Mutating a nanobody against a peptidylprolyl isomerase

Target, a peptidylprolyl isomerase: MSLQIEVTQKGNGDREAKAGDNVSVHYRGALASNGEKFDASHDRSKPLAFKLGAGQAIQGWDQGISGMVVGEKRKLTIPPSLGYGNQKVGPIPAGSILGTNQTVIPV

Starting nanobody, numbered sequentially along its chain: QVQLVEYGGGSVQAGGYLRLSCVASGSVFRILLMGWYRQAPGKERELVASILTSGLTDYADSVKGRFTISRDNAKNTVYLQMNSLKPEDTAVYYCAAVYFLDVGETYWGQGTQVTVSS

This is the structural model for those sequences.
């Protein structure tokens, strides 16, 4: 399967996130198989900042967050090849499909 | 990068208990997984328990029901409560961390000795 992108809320303005930008996101990640949350910005008490397109995020994020504007919300369904692959990450099973919901916020 | 410092190791009689803690500092913002591994002399390092930022846990079969991992995200600290200790739990216990962005790299503490006497 390929990366699936669903825009669930329109953003504001006209500046799209692109490779090389520093972005800040609020997000929630859950396993597609059973809906269990594996990570969220709420559990970290702040948004996650990273450089888009620089391999600082899983590939599904580098691809799926590209083009977002501030305030836009997207649901991503991320195949293992664009997530953690066939590598177990603690309670995250090898070969997991990841579901993430995120919004870009002002830096 | 991230620095991990373990606390709480020591010597205890079989059937006793110890509580380990590990404090992360530095680039803690990106840590997804924290956990404990152990290595006995002449053996390979093995997983004991791990916990995601969400609170989901994973345990080795040999410690299930006896050990409990927990995590305080605000303090960047992971704990291991070790109950009903056995001589075969004797090992150096290492704190470990994995960033959510690069799971190919594990960061390690220097280890703390746990010795369980019969």
């Amino acid at each position: 399967m390929s990366l699936q992108i669903e825009v669930t809320q329109k953003g504001n303005g006209d500046r799209e996130a692109k490779a090389g930008d520093n972005v800040s996101v609020h997000y929630r990640g859950a396993l597609a198989s059973n809906g269990e949350k594996f990570d969220a910005s709420h559990d970290r008490s702040k948004p996650l900042a990273f450089k888009l397109g620089a391999g600082q995020a899983i590939q599904g994020w580098d691809q799926g967050i590209s083009g977002m504007v501030v305030g836009e919300k997207r649901k991503l369904t991320i195949p293992p090849s664009l997530g953690y692959g066939n590598q177990k990450v603690g309670p995250i099973p090898a070969g997991s499909i990841l579901g993430t919901n995120q919004t870009v916020i002002p830096v | 990068q991230v620095q991990l410092v373990e606390y709480g190791g020591g010597s205890v009689q079989a059937g006793g208990y110890l509580r380990l803690s590990c404090v992360a500092s530095g680039s803690v913002f990106r840590i997804l997984l924290m956990g404990w591994y152990r290595q006995a002399p002449g053996k390979e390092r093995e997983l004991v328990a791990s916990i995601l930022t969400s609170g989901l846990t994973d345990y080795a079969d040999s410690v299930k029901g006896r050990f409990t991992i927990s995590r305080d995200n605000a303090k960047n600290t992971v704990y291991l409560q070790m109950n009903s200790l056995k001589p075969e739990d004797t090992a150096v216990y290492y704190c470990a961390a994995v960033y959510f962005l690069d799971v190919g790299e594990t960061y390690w503490g220097q280890g703390t000795q746990v010795t369980v006497s019969s």

Nothing was tested at the bench; all structures and binding effects were computational predictions.

The first mutant combined F29S, L32N and V103L. In the starting binder, F29 lay against target K46 and L48, L32 against target D39 and Y84, and V103 against target Y84, Q87 and V89. Taken together, the mutations were predicted to disfavor binding strongly. No reliable binding pose emerged, perhaps because two hydrophobic CDR1 side chains had turned polar at once. The starting design remained the parent sequence, the base for further mutations.

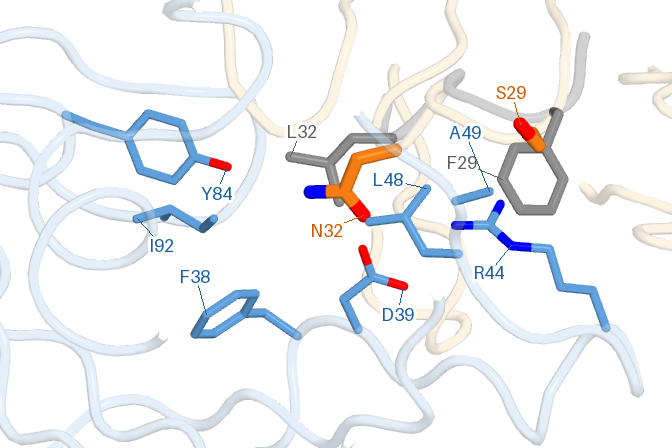
L32N and F29S near target D39, L48 and Y84, with old side chains gray, new ones orange and target residues blue. These views use one predicted model apiece and draw its polar contacts as dashes; a bond that most other predictions lack is treated as absent in the text.

Next came S54H, L101Y and V103T. Binder S54 hydrogen-bonded to the backbone of target K37 and F38, L101 touched target Q56 and A57, and V103 sat by target Y84. The binder ended up with far worse predicted binding and could not be placed with confidence. The new rings may have crowded sites suited to smaller residues, though no mutation was isolated.

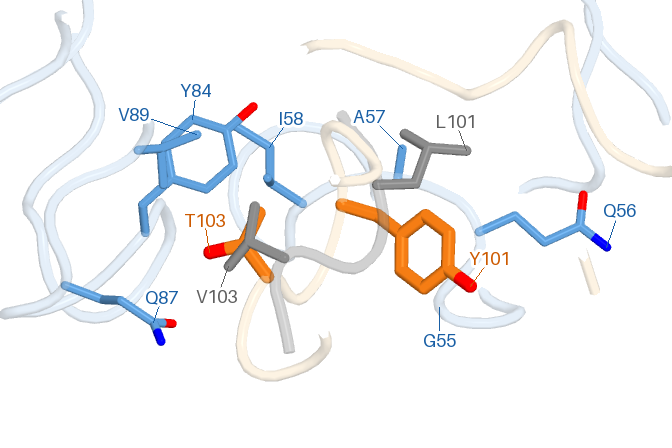
L101Y and V103T beside target Q56, A57, Y84 and Q87.

Another mutant joined V103L to S50Y and L56W in CDR2, where S50 grazed target G90 and P91 and L56 rested on target E36 and P91. With these mutations engineered in, the binder was predicted to be a much looser partner. Its pose was uncertain, so crowding around target P91 was only a possible explanation.

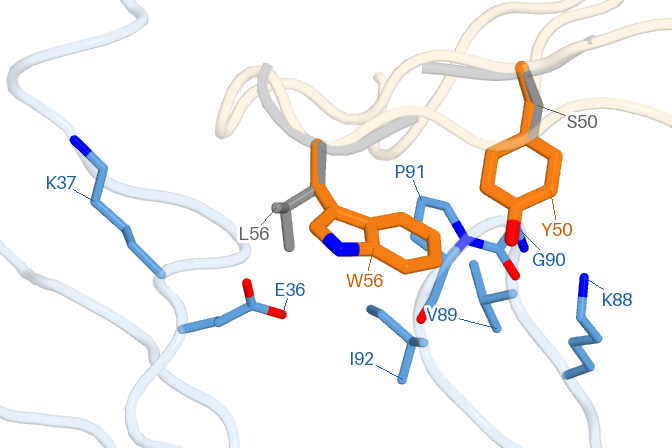
L56W and S50Y, overlaid on the parent's pose, near target E36, G90 and P91.

F29D was tried with D102N and G104S. Binder F29 leaned on target K46 and L48, D102 had no stable contact, and G104 only brushed target Q87. Bearing these substitutions, the binder was predicted to bind more strongly, and it became the parent sequence. D29 kept the position's backbone hydrogen bond to target R44 and formed a salt bridge with target K46. This charge pairing was the likeliest cause, since N102 and S104 added no contacts, but the three were not separated here.

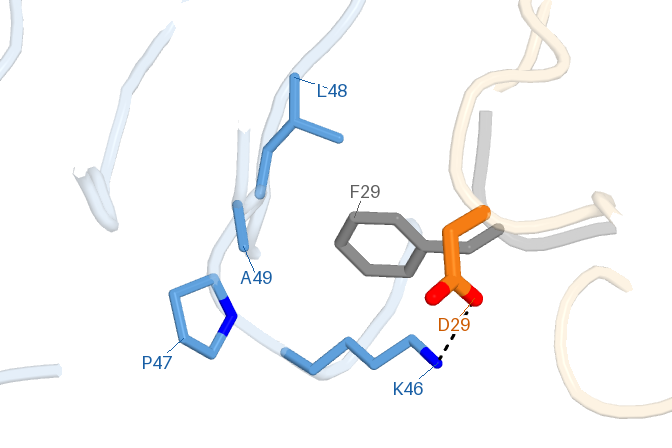
F29D beside target K46 and L48.

The following mutant carried I31V, L33E and F100Y. The backbone of binder I31 bonded to target R44, L33 covered target V89 and G90, and F100 now nestled against target A57, I58 and W61. As a set, the mutations appeared in the model to disfavor binding heavily. No dependable pose was found. A charge or a hydroxyl in a largely nonpolar patch may have given up water without finding a partner.

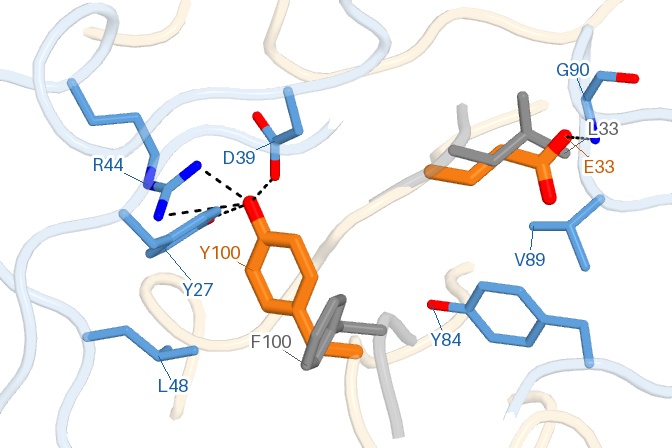
F100Y and L33E among target L48, Y84, V89 and G90.

D29E and S50L altered the binder aspartate paired with target K46 and the serine at the edge of target G90 and P91. With this pair, the binder ended up binding worse in the prediction. E29 retained the backbone bond but lost the salt bridge, and L50 scarcely reached target G90. The longer glutamate may have held the same charge in a less useful place.

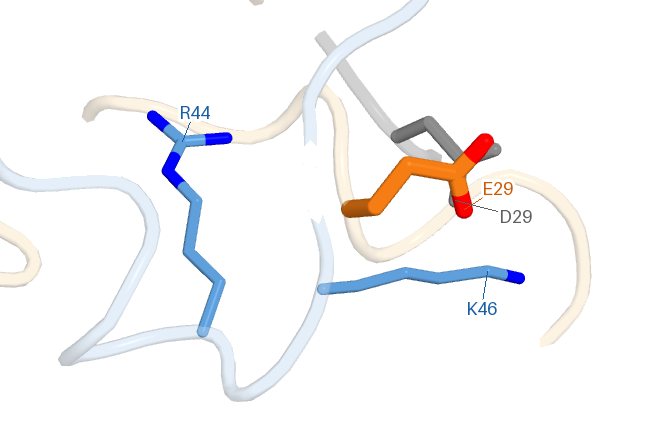
D29E near target R44 and K46.

D29S alone removed the binder's charge opposite target K46. With it engineered in, the target was predicted to find the binder a looser partner. S29 still bonded to target R44 through its backbone, so the missing salt bridge probably explained the decline.

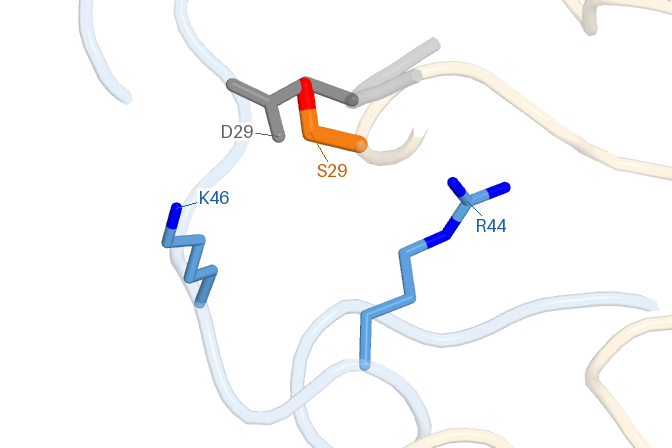
D29S near target R44 and K46.

D29S was then combined with V103T and S104G, at binder positions that respectively pressed on and skimmed target Q87. Bearing all three, the binder was expected to bind with about unchanged strength, and the parent sequence was kept. The salt bridge disappeared, T103 made no steady contact, and binder L101 left target G55. However, binder R30 met target Q56, and N102 hydrogen-bonded to the backbone of target G83. These gains may have offset the losses.

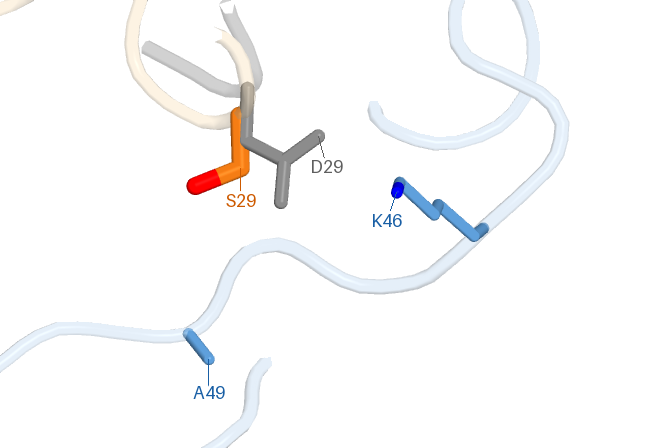
D29S with target K46 and A49.

L101A shortened a CDR3 side chain that lay along target G55, Q56 and A57. Taken on its own, it was predicted to favor binding, and it entered the parent sequence. A101 still touched target Q56 and A57, while binder R30 gained a hydrogen bond to the backbone of target A49. Leucine's bulk seemed unnecessary, and removing it may have let the neighboring loop settle.

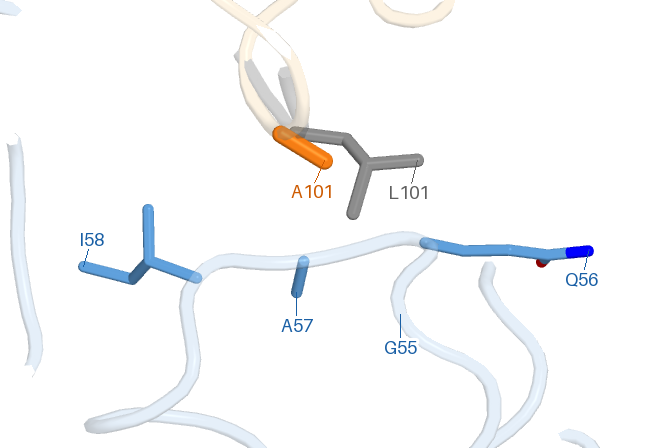
L101A against target G55, Q56 and A57.

T57W and F100L came together. Binder T57 had marginal contact with target P91, while F100 met target A57, I58 and W61 and bonded through its backbone to target Y84. The binder ended up with better predicted binding, and both mutations were carried forward. W57 remained peripheral, and L100 lay against target L48 and A57 without the backbone bond. Leucine may have fitted this hydrophobic patch more comfortably, but the contacts did not reveal which mutation helped.

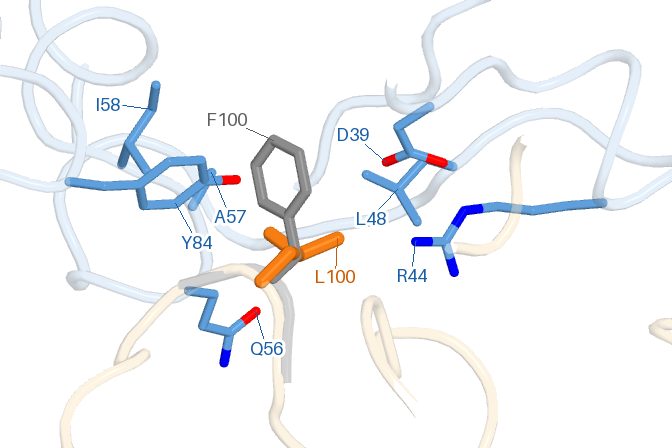
F100L among target L48, A57, I58 and Y84.

D29S, L56R and A101L changed the binder residues facing, respectively, target K46, target E36 and P91, and target Q56 and A57. So engineered, the binder was computed to be a far looser partner. R56 formed a salt bridge with target E36 but left P91, and the bridge to target K46 was gone. Binder R30 also lost target Q56, and L100 lost target A57. The new charge pair apparently could not repay these losses.

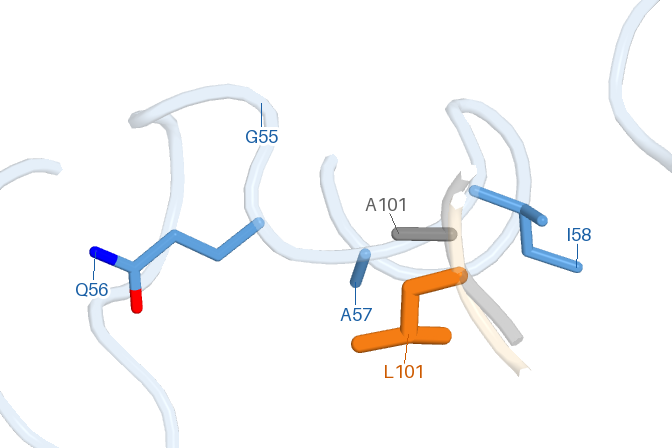
A101L beside target Q56 and A57.

A101V and S104N enlarged the binder residues that touched target Q56 and A57 and grazed target Q87. Bearing them, the binder had roughly unchanged predicted affinity, and neither was retained. V101 additionally reached target I58, and binder L100 gained a backbone bond to target Y84 while leaving A57. Binder V103 lost its bond to target Q87. The exchanges seemed to cancel.

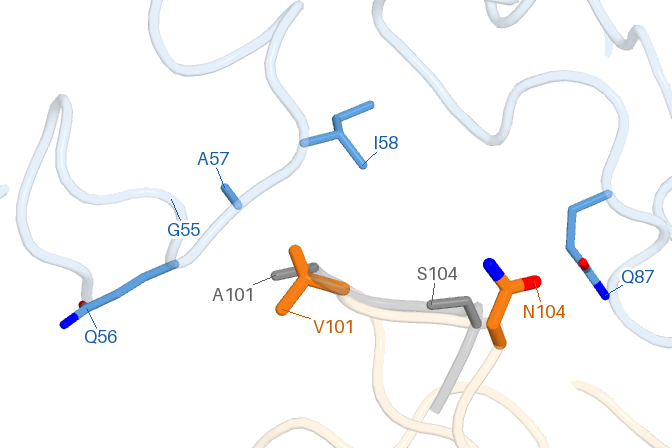
A101V and S104N near target Q56, A57, I58 and Q87.

L32T replaced the CDR1 leucine seated against target D39 and Y84. By itself, it was predicted to disfavor binding severely. T32 only skimmed target D39 and R44, and binder L100 lost contact with target L48. Shorter and more polar, threonine probably could not fill the space beside the target's tyrosine ring.

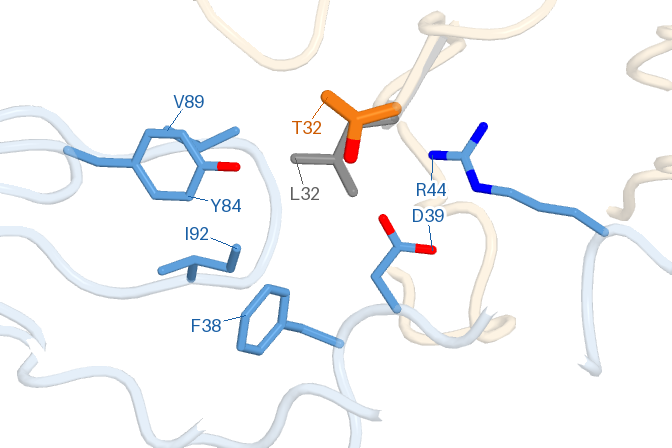
L32T among target D39, R44 and Y84.

L100I moved the branch point of the binder side chain resting on target L48 and A57. In the model, the binder ended up binding about as well as before, so leucine stayed. I100 kept target A57, lost L48 and gained a backbone bond to target Y84, apparently an even trade.

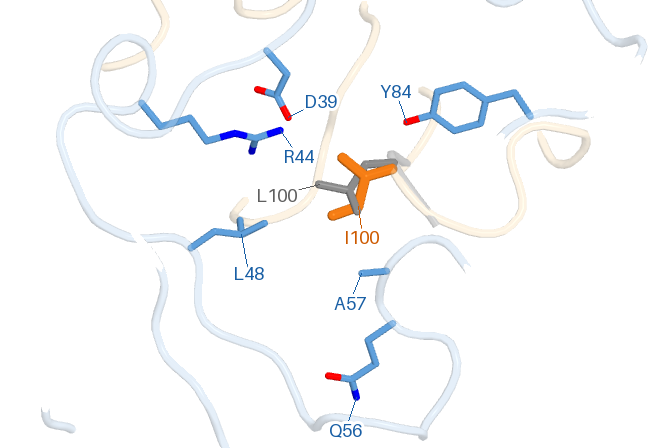
L100I near target L48, A57 and Y84.

W57T and A101L restored two original binder residues, one at the fringe of target P91 and one against target Q56 and A57. With both put back, the binder was predicted to be a looser partner. Their own contacts were unchanged, but binder R30 shifted from target Q56 to L48, L32 lost target Y84, and L100 exchanged target A57 for a backbone bond to Y84. This fitted the idea that L101 disturbed its neighbors, although W57T may have contributed.

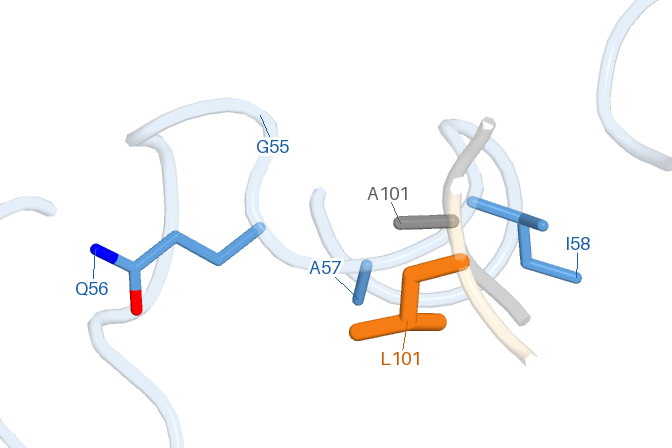
A101L alongside target G55, Q56, A57 and I58.

I31Q changed a binder residue that engaged target R44 through its backbone. Bearing this substitution, the binder was predicted to bind less strongly. Q31 kept that bond, and binder D29 and R30 added contacts with target K46 and Q56. However, binder D58 lost target G90, and both L100 and A101 lost target A57. Isoleucine may therefore have helped to position the loops.

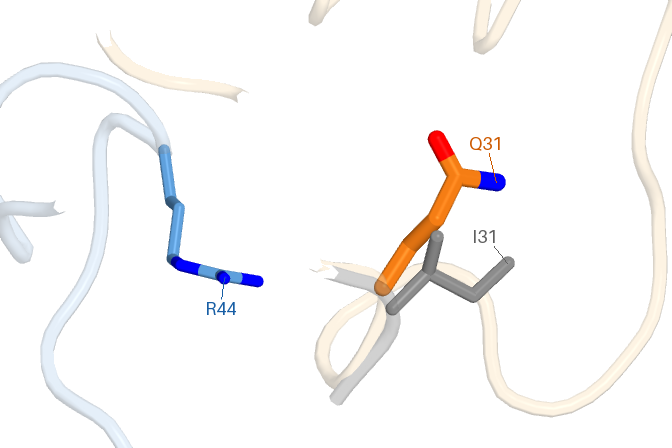
I31Q beside target R44.

The best design carried F29D, T57W, F100L, L101A, D102N and G104S. It was predicted to bind far better than the starting nanobody, and its interface was modelled with confidence.

Final sequence: QVQLVEYGGGSVQAGGYLRLSCVASGSVDRILLMGWYRQAPGKERELVASILTSGLWDYADSVKGRFTISRDNAKNTVYLQMNSLKPEDTAVYYCAAVYLANVSETYWGQGTQVTVSS

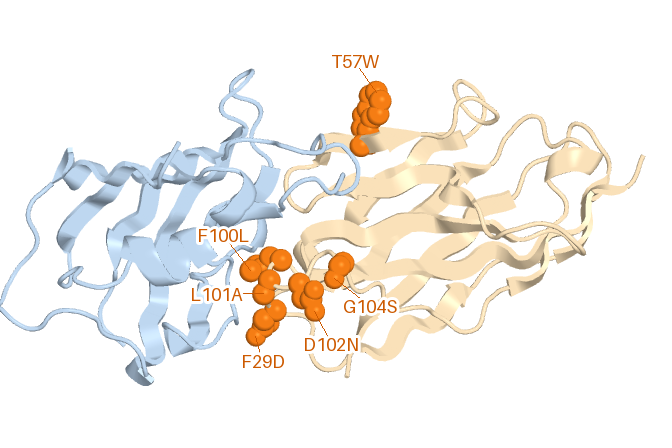
The final complex, with the target pale blue, the binder pale orange and side chains that differ from the start as orange spheres.

For this target, the predictions favored a CDR1 with aspartate at 29 to pair with target K46, isoleucine at 31, and leucine at 32 against target D39 and Y84. In CDR3 they favored leucine or isoleucine at 100 and a small nonpolar residue at 101, either alanine or possibly valine. Binder W57, N102 and S104 arrived in improved mutants, but their individual value was not established.

The favored interface also kept binder L33, L52, L56 and V103 as hydrophobic cover for the target loop from Q87 to I92. Binder T53, S54 and N73 supplied hydrogen bonds, and D58 paired with target K88, though none of these retained residues was probed alone. The predictions argued against threonine at binder position 32, glutamine at 31, leucine at 101 and losing the salt bridge at 29 without compensation. Less certainly, because these came only in combinations, they disfavored a charge at 33, arginine at 56 and bulky rings at 50, 54 or 56.